Designing a minibinder against Prevotella scopos thioredoxin

The target is thioredoxin from Prevotella scopos, possibly a single domain of the protein.

Target sequence: MSECFSKKHLGNPISDMMEFGNKNADIVITTFISLRCTHCRKVVNDVINLLTQFPKRFLWRVVIDGVYHPAMPEDVFAKINARQLNLLRLYHQDKKQCMKALRGWNIMRNNIKDAYLIAAYRHQLEMLQSKNISHYPHIWVNDYIFPKEYTIKDLLCMQDEIIQLR

Starting binder: SIKEFINWLYKLLIKLLKRLKRLIKDKKNDGDDSDIEDLLDEFYEILEVYVEIAKKSNSSGEKTKKLKKEYIEIYKQVKKRR

Co-folded model of the target and the binder:
Amino acid sequence: MSECFSKKHLGNPISDMMEFGNKNADIVITTFISLRCTHCRKVVNDVINLLTQFPKRFLWRVVIDGVYHPAMPEDVFAKINARQLNLLRLYHQDKKQCMKALRGWNIMRNNIKDAYLIAAYRHQLEMLQSKNISHYPHIWVNDYIFPKEYTIKDLLCMQDEIIQLR
Amino acid sequence: SIKEFINWLYKLLIKLLKRLKRLIKDKKNDGDDSDIEDLLDEFYEILEVYVEIAKKSNSSGEKTKKLKKEYIEIYKQVKKRR
Repeated sequence: MSECFSKKHLGNPISDMMEFGNKNADIVITTFISLRCTHCRKVVNDVINLLTQFPKRFLWRVVIDGVYHPAMPEDVFAKINARQLNLLRLYHQDKKQCMKALRGWNIMRNNIKDAYLIAAYRHQLEMLQSKNISHYPHIWVNDYIFPKEYTIKDLLCMQDEIIQLR
Repeated sequence: SIKEFINWLYKLLIKLLKRLKRLIKDKKNDGDDSDIEDLLDEFYEILEVYVEIAKKSNSSGEKTKKLKKEYIEIYKQVKKRR
């Protein structure tokens, strides 16, 4: 059990991550996901179910991978990442609608022209690429990398251990 | 450079194509192709961007023709699954 939480993540947090749940929770789940990843859909649903059942116990942070290259024109960036940008727009307008879109995996492709939002997401992707994540989903629980052999539901059995490792 | 980006984007499209072909091969005909259709739509959208930017940069027409042919062939395969 304790060996499962021996790998600390060493990276700085990504700026302006989407956050859901209780900001004061003792357990922070950070999910790095891709919209091209069918397994990521299951993880998202499992976390949302966990937040619904235990609204005070968890904080959920979400970072969504996108397509970014330093030489990429801004209009091309916005077009290719239209779903991710639209999700971020929803997050800032209405967190409940954003979480509903994530639960349903129903993220519309809208042309976002908000330069601030585009720049913020581009910065997130620059930071994400620096973390050298090789596969998605990639999950942190507090300061630790969540092992692949566990499911999100297993967190319910591990709460005291996670809190003590803080 | 923009040429480095165009080549990187081509490689991305090839990766998506391989993933799409694998998904079609492995998926049972259960009437729910929503994941295949989503990936096909994404491939087409990125292909559209690639075609536009490669044309403006006088980059390889050969690669563009190959990707368009692959898209048409996969589109037909997906249509026939119904």

All structures here are computed, and every verdict on binding is a prediction drawn from those models rather than a measurement.

The interface with the target after S1Y is predicted to be less stable than in the starting design, which remains the template (the best design so far). Serine and tyrosine alike only graze target A71 from the binder's N-terminal loop, so the ring adds little. Meanwhile, binder I2 loses target P73, binder F5 loses A71, and binder E45 loses its salt bridge to target R109. The extra bulk may unsettle the way the nearby helix sits.

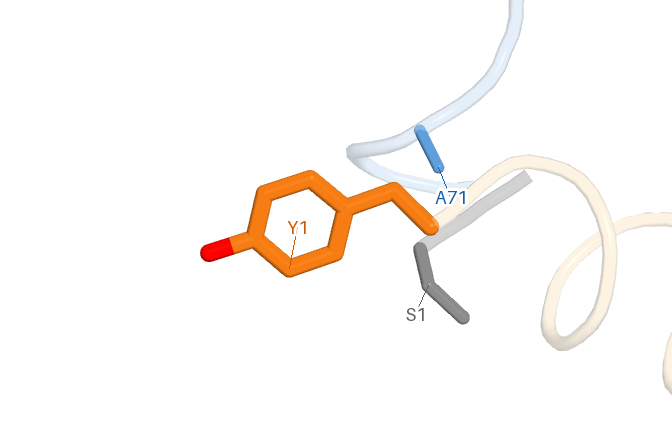
S1Y beside target A71, with the old side chain in gray, the new one in orange and the target in blue. Throughout, dashed lines are the polar contacts of just the one model drawn; the description keeps to bonds found in a majority of the models.

With E45N, the binder is predicted to be far tighter than the template. The glutamate, in helix 2, packs against target R109 and forms a salt bridge with it. Asparagine keeps the packing, hydrogen bonds to R109 and also bonds to the backbone of target I80. Around it, binder D38 gains a salt bridge to target R83 and a hydrogen bond to W105, and binder D41 pairs with R109, although binder E42 lets go of target R36. The short amide seems to fit between backbone and arginine while neighboring acids take over the charge pairing. This variant becomes the template.

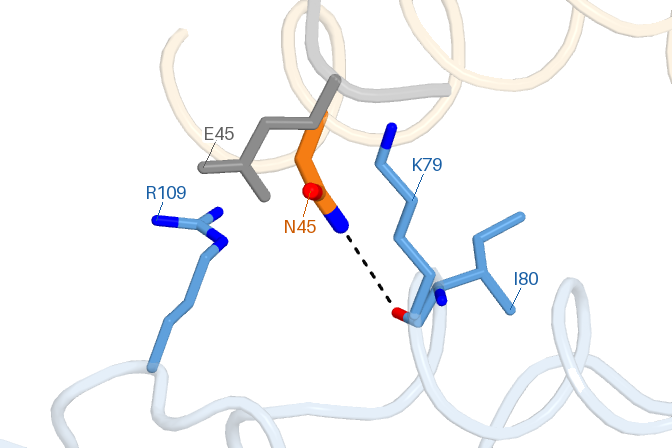
E45N with target K79, I80 and R109.

E48D, in helix 2, has a neutral predicted influence on binding. The glutamate has no lasting contact with the target, and aspartate merely brushes target K79. Shortening a largely unengaged acid apparently matters little, and the template keeps E48.

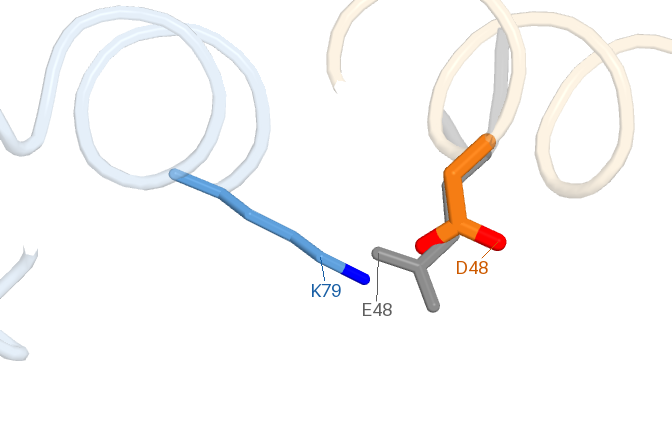
E48D near target K79.

The I2M variant, set against the template, is predicted to be an equivalent binder. Both side chains rest on target P73 from the start of helix 1. Flexible methionine seems to cover the proline about as well as branched isoleucine, so I2 stays.

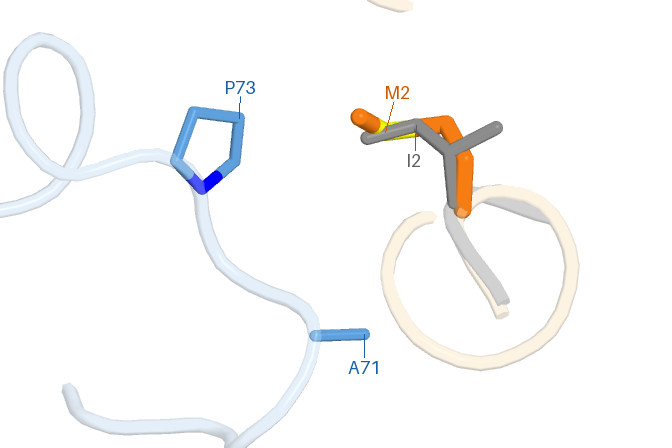
I2M with target A71 and P73.

Incorporating L9Y is expected to reduce affinity, and it is not kept. The helix 1 leucine lightly touches target V67 and I80, whereas tyrosine packs properly on I80. Binder E42 also settles against target R36, but binder I2 loses P73, F5 loses V76, and N45 loses its bond to the I80 backbone. The larger ring probably makes room for itself at the expense of its neighbors.

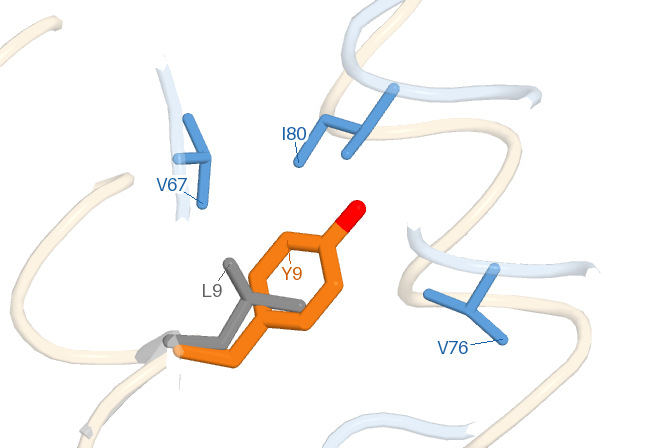
L9Y among target V67, V76 and I80.

As for S34P, the binder ends up binding worse in the model, so serine stays. Either residue makes only glancing contact with target R41 from helix 2. The losses are elsewhere: binder R19 no longer bonds to the backbone of target R36, and binder E42 no longer pairs with R109. Proline restricts the backbone and may shift this end of the helix.

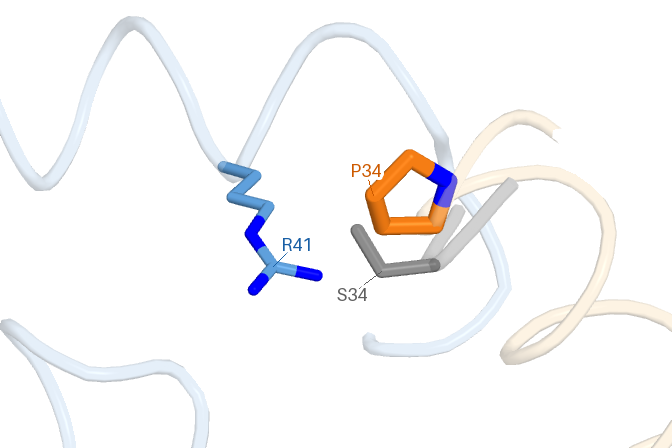
S34P beside target R41.

The interface after Y44L is predicted to be about as stable as before. Neither residue at this helix 2 position stays in touch with the target. Binder D38 gains packing on target W105 while E42 loses its salt bridge to R109, with no apparent net effect. The template keeps Y44.

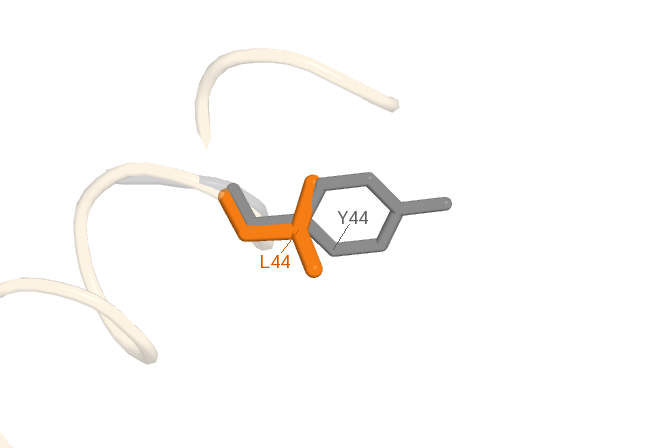
Y44L, with no target residue near enough to be drawn.

E42R is predicted to leave the binder far looser than the template, and it is dropped. From helix 2, the glutamate forms salt bridges with target R83 and R109. Arginine gives these up and lies against target R36, putting positive charge beside positive charge. Binder N45 loses its hydrogen bonds to I80 and R109, and binder R19 loses the R36 backbone. Charge repulsion is a likely contributor, and new packing of binder V49 on target V76 does not compensate.

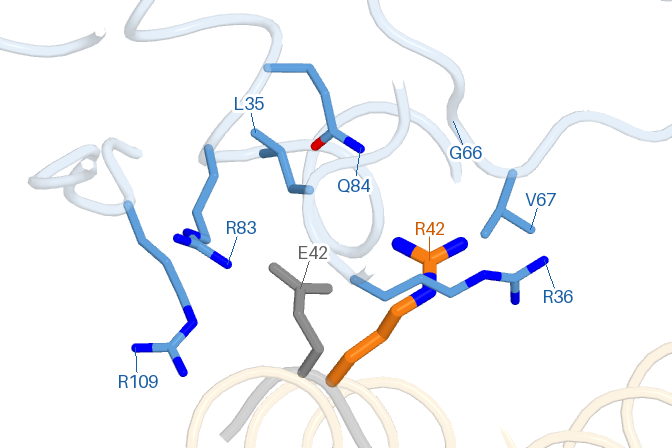
E42R with surrounding target residues, including R36, R83 and R109.

E42Q strongly disfavors binding in the model, so it is dropped too. Glutamine is close to glutamate in size but has no charge. It packs on target L35 and R36 and bonds to the L35 backbone, in place of the salt bridges to R83 and R109. Binder N45 again loses its hydrogen bonds, and binder I46 comes off target I80. Since a neutral residue also costs this much, losing the negative charge seems damaging even without added repulsion.

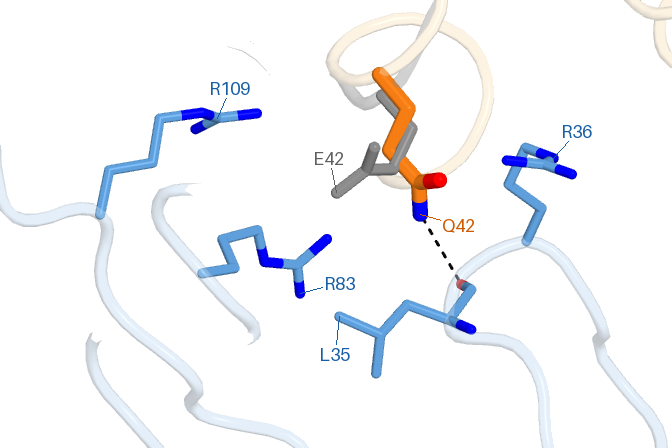
E42Q with target L35, R36, R83 and R109.

Set against the template, the D35Y variant is a weaker predicted binder and is not carried forward. The helix 2 aspartate simply rests on target T38. Tyrosine packs on C37 and T38 and hydrogen bonds to T38 and the R36 backbone. Further along the helix, however, binder D38 loses its bond to target W105, N45 its bond to R109, and I46 its packing on I80. A ring gripping this target loop may pull the helix away from more valuable partners.

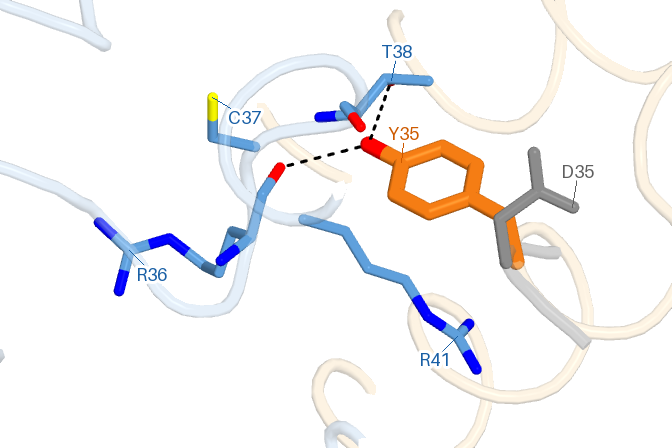
D35Y with target R36, C37, T38 and R41.

Incorporating F5N is predicted to reduce affinity sharply, so F5 stays. From helix 1, the phenylalanine spreads across target H69, A71, M72, P73 and V76, while asparagine reaches only M72. Binder I2 also loses P73, R19 loses the R36 backbone, and D38 switches from target R83 to R41. A small polar side chain presumably cannot cover this mostly nonpolar patch, and the binder shifts without its anchor.

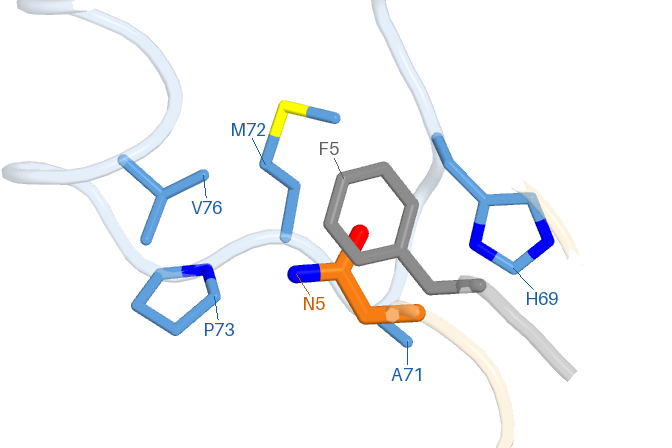
F5N against target H69, A71, M72, P73 and V76.

As for I2V, the binder is expected to bind about as well as before. The shorter valine gives up target P73 and only skims A71, while binder L9 gains packing on target I80. Together with I2M, this suggests that the tip of helix 1 tolerates aliphatic residues of different sizes. The template is unchanged.

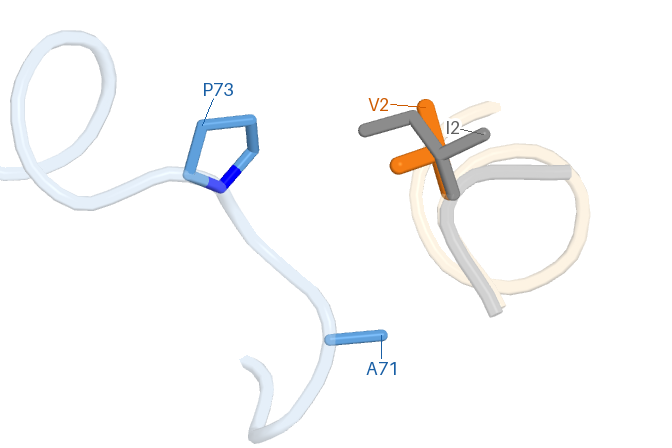
I2V with target A71 and P73.

The interface after L39A is predicted to be less stable, and leucine is retained. It packs on target R36 from helix 2, a contact that alanine cannot maintain. Binder R19 and E42 close in on R36, with E42 pairing there instead of with R83 and R109, and binder D38 loses its bond to W105. Arginine has a long hydrocarbon stem, and covering it with leucine may leave E42 free for its other partners.

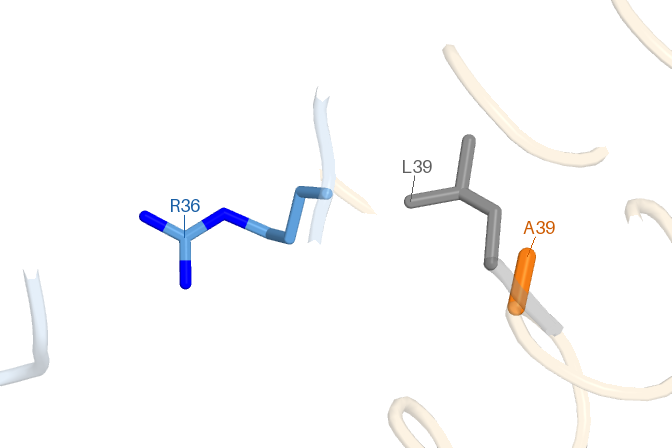
L39A beside target R36.

With W8S, the binder is likely on par with the template in the model. The helix 1 tryptophan lies on target V67, Y68 and H69, whereas serine hardly reaches H69. Binder F5 also loses A71 and L12 loses V67, while E42 gains packing on R36. The contacts do not explain why so much lost packing costs so little. W8 stays.

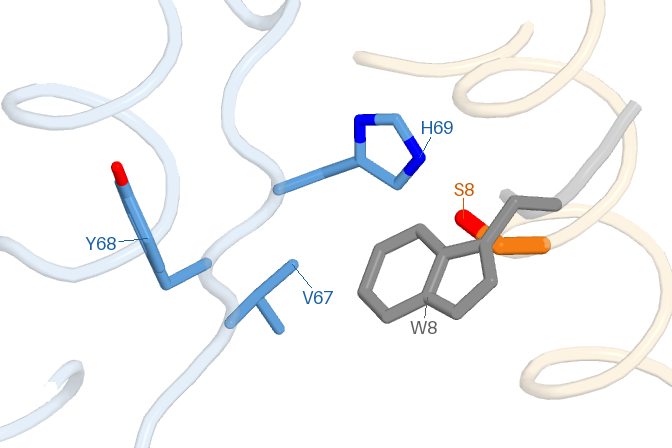
W8S with target V67, Y68 and H69.

E42H disfavors predicted binding, and the template keeps its glutamate. Histidine packs on and hydrogen bonds to target R36 but, being mostly neutral, does not replace the salt bridges to R83 and R109. Binder L16 and L39 lose R36 and D38 loses its bond to W105, while binder E48 gains target K79 and V49 gains V76. The penalty is milder than with arginine or glutamine, but all of them point to a need for negative charge here.

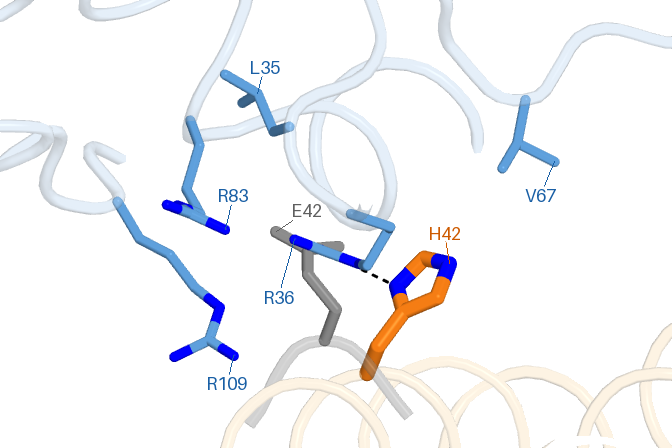
E42H with target L35, R36, V67, R83 and R109.

The E48P variant is predicted to be a much weaker binder than the template and is discarded. Proline makes no lasting target contact, just like the glutamate. Yet binder N45 loses its bond to the I80 backbone and D38 moves from target R83 to R41, losses that new packing by E42 and V49 does not offset. Because aspartate is tolerated here, the likely cause is proline itself, which lacks the backbone NH needed within a helix and may distort helix 2.

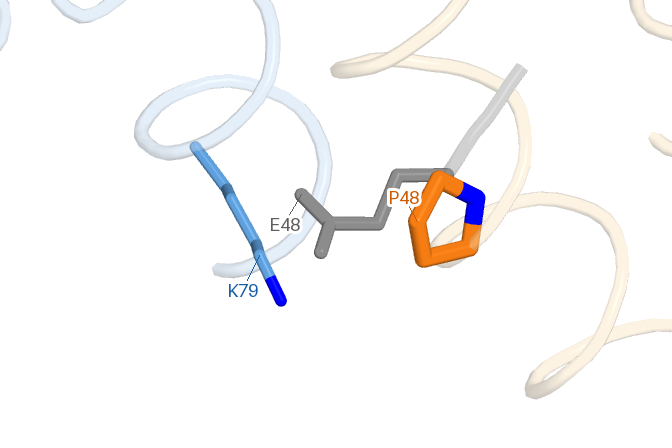
E48P near target K79.

Incorporating L16F is predicted to boost affinity. Both residues pack on target R36 from helix 1, but a flat aromatic ring offers arginine a broader surface and possibly a cation-pi interaction. Binder L12 now also packs on R36, L9 on I80 and D38 on W105, at the cost of the salt bridge between binder E42 and target R109. The closer packing seems to outweigh that loss, and this variant becomes the template.

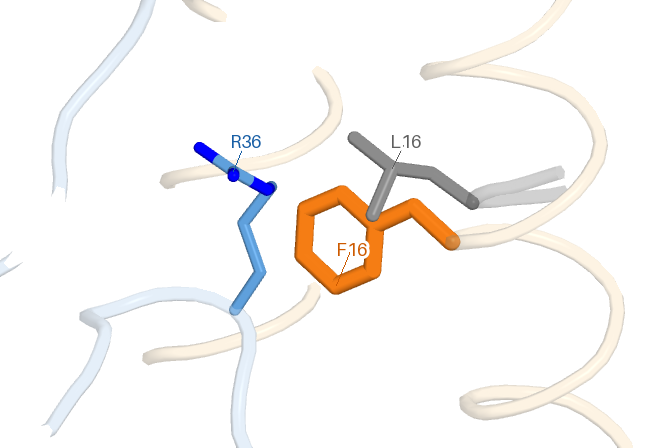
L16F against target R36.

As for D35F, the binder ends up with worse predicted binding, so aspartate stays. In this template D35 only grazes target R41, while phenylalanine packs on C37, T38 and R41. Binder D32 gains a salt bridge to R41 and E42 regains R109, but on helix 1, L12 loses R36 and L23 loses T38. As with tyrosine, a ring here appears to gain local contact by displacing other parts of the binder.

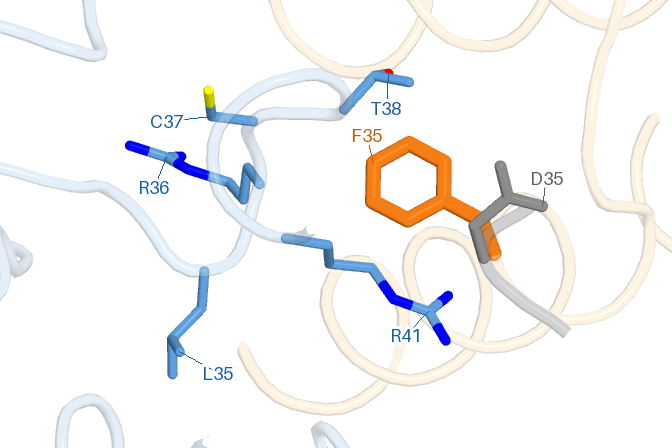
D35F with target L35, R36, C37, T38 and R41.

The best design overall is E45N/L16F, which has a confidently modeled interface and is predicted to bind far better than the starting design.

Final binder: SIKEFINWLYKLLIKFLKRLKRLIKDKKNDGDDSDIEDLLDEFYNILEVYVEIAKKSNSSGEKTKKLKKEYIEIYKQVKKRR

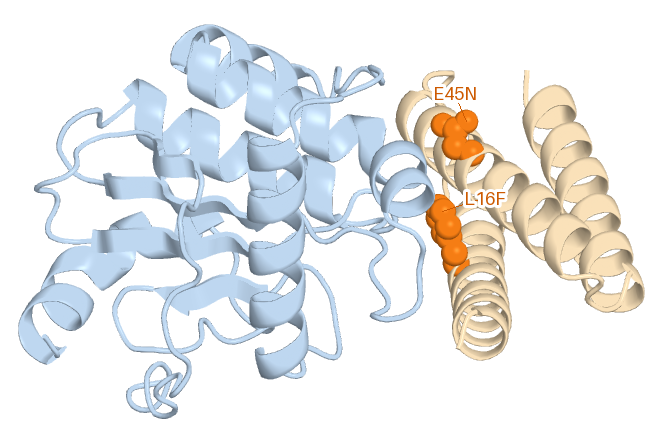
The final complex, with the target in pale blue, the binder in pale orange and the side chains that differ from the start as orange spheres.

The predictions favor a binder that combines nonpolar cover with well-placed polar groups. On helix 1, that means a large hydrophobic residue like F5 on the target patch from H69 to V76, and an aromatic residue at 16 against target R36, supported by L39 from helix 2. Facing target R83, W105 and R109, the models favor an acid at 42 and a short, neutral amide at 45. Binder D38 also contributes contacts there, and I46, V49 and I53 cover target I80 and V76, though none of these is tested by replacement.

Binder positions 2, 8 and 44 tolerate the replacements tried, and 48 accepts either acid. The predictions argue against removing or reversing the charge at 42, shrinking 5 or 39, putting proline at 34 or 48, and adding aromatic bulk at 1, 9 or 35, where any local gain comes with lost contacts elsewhere.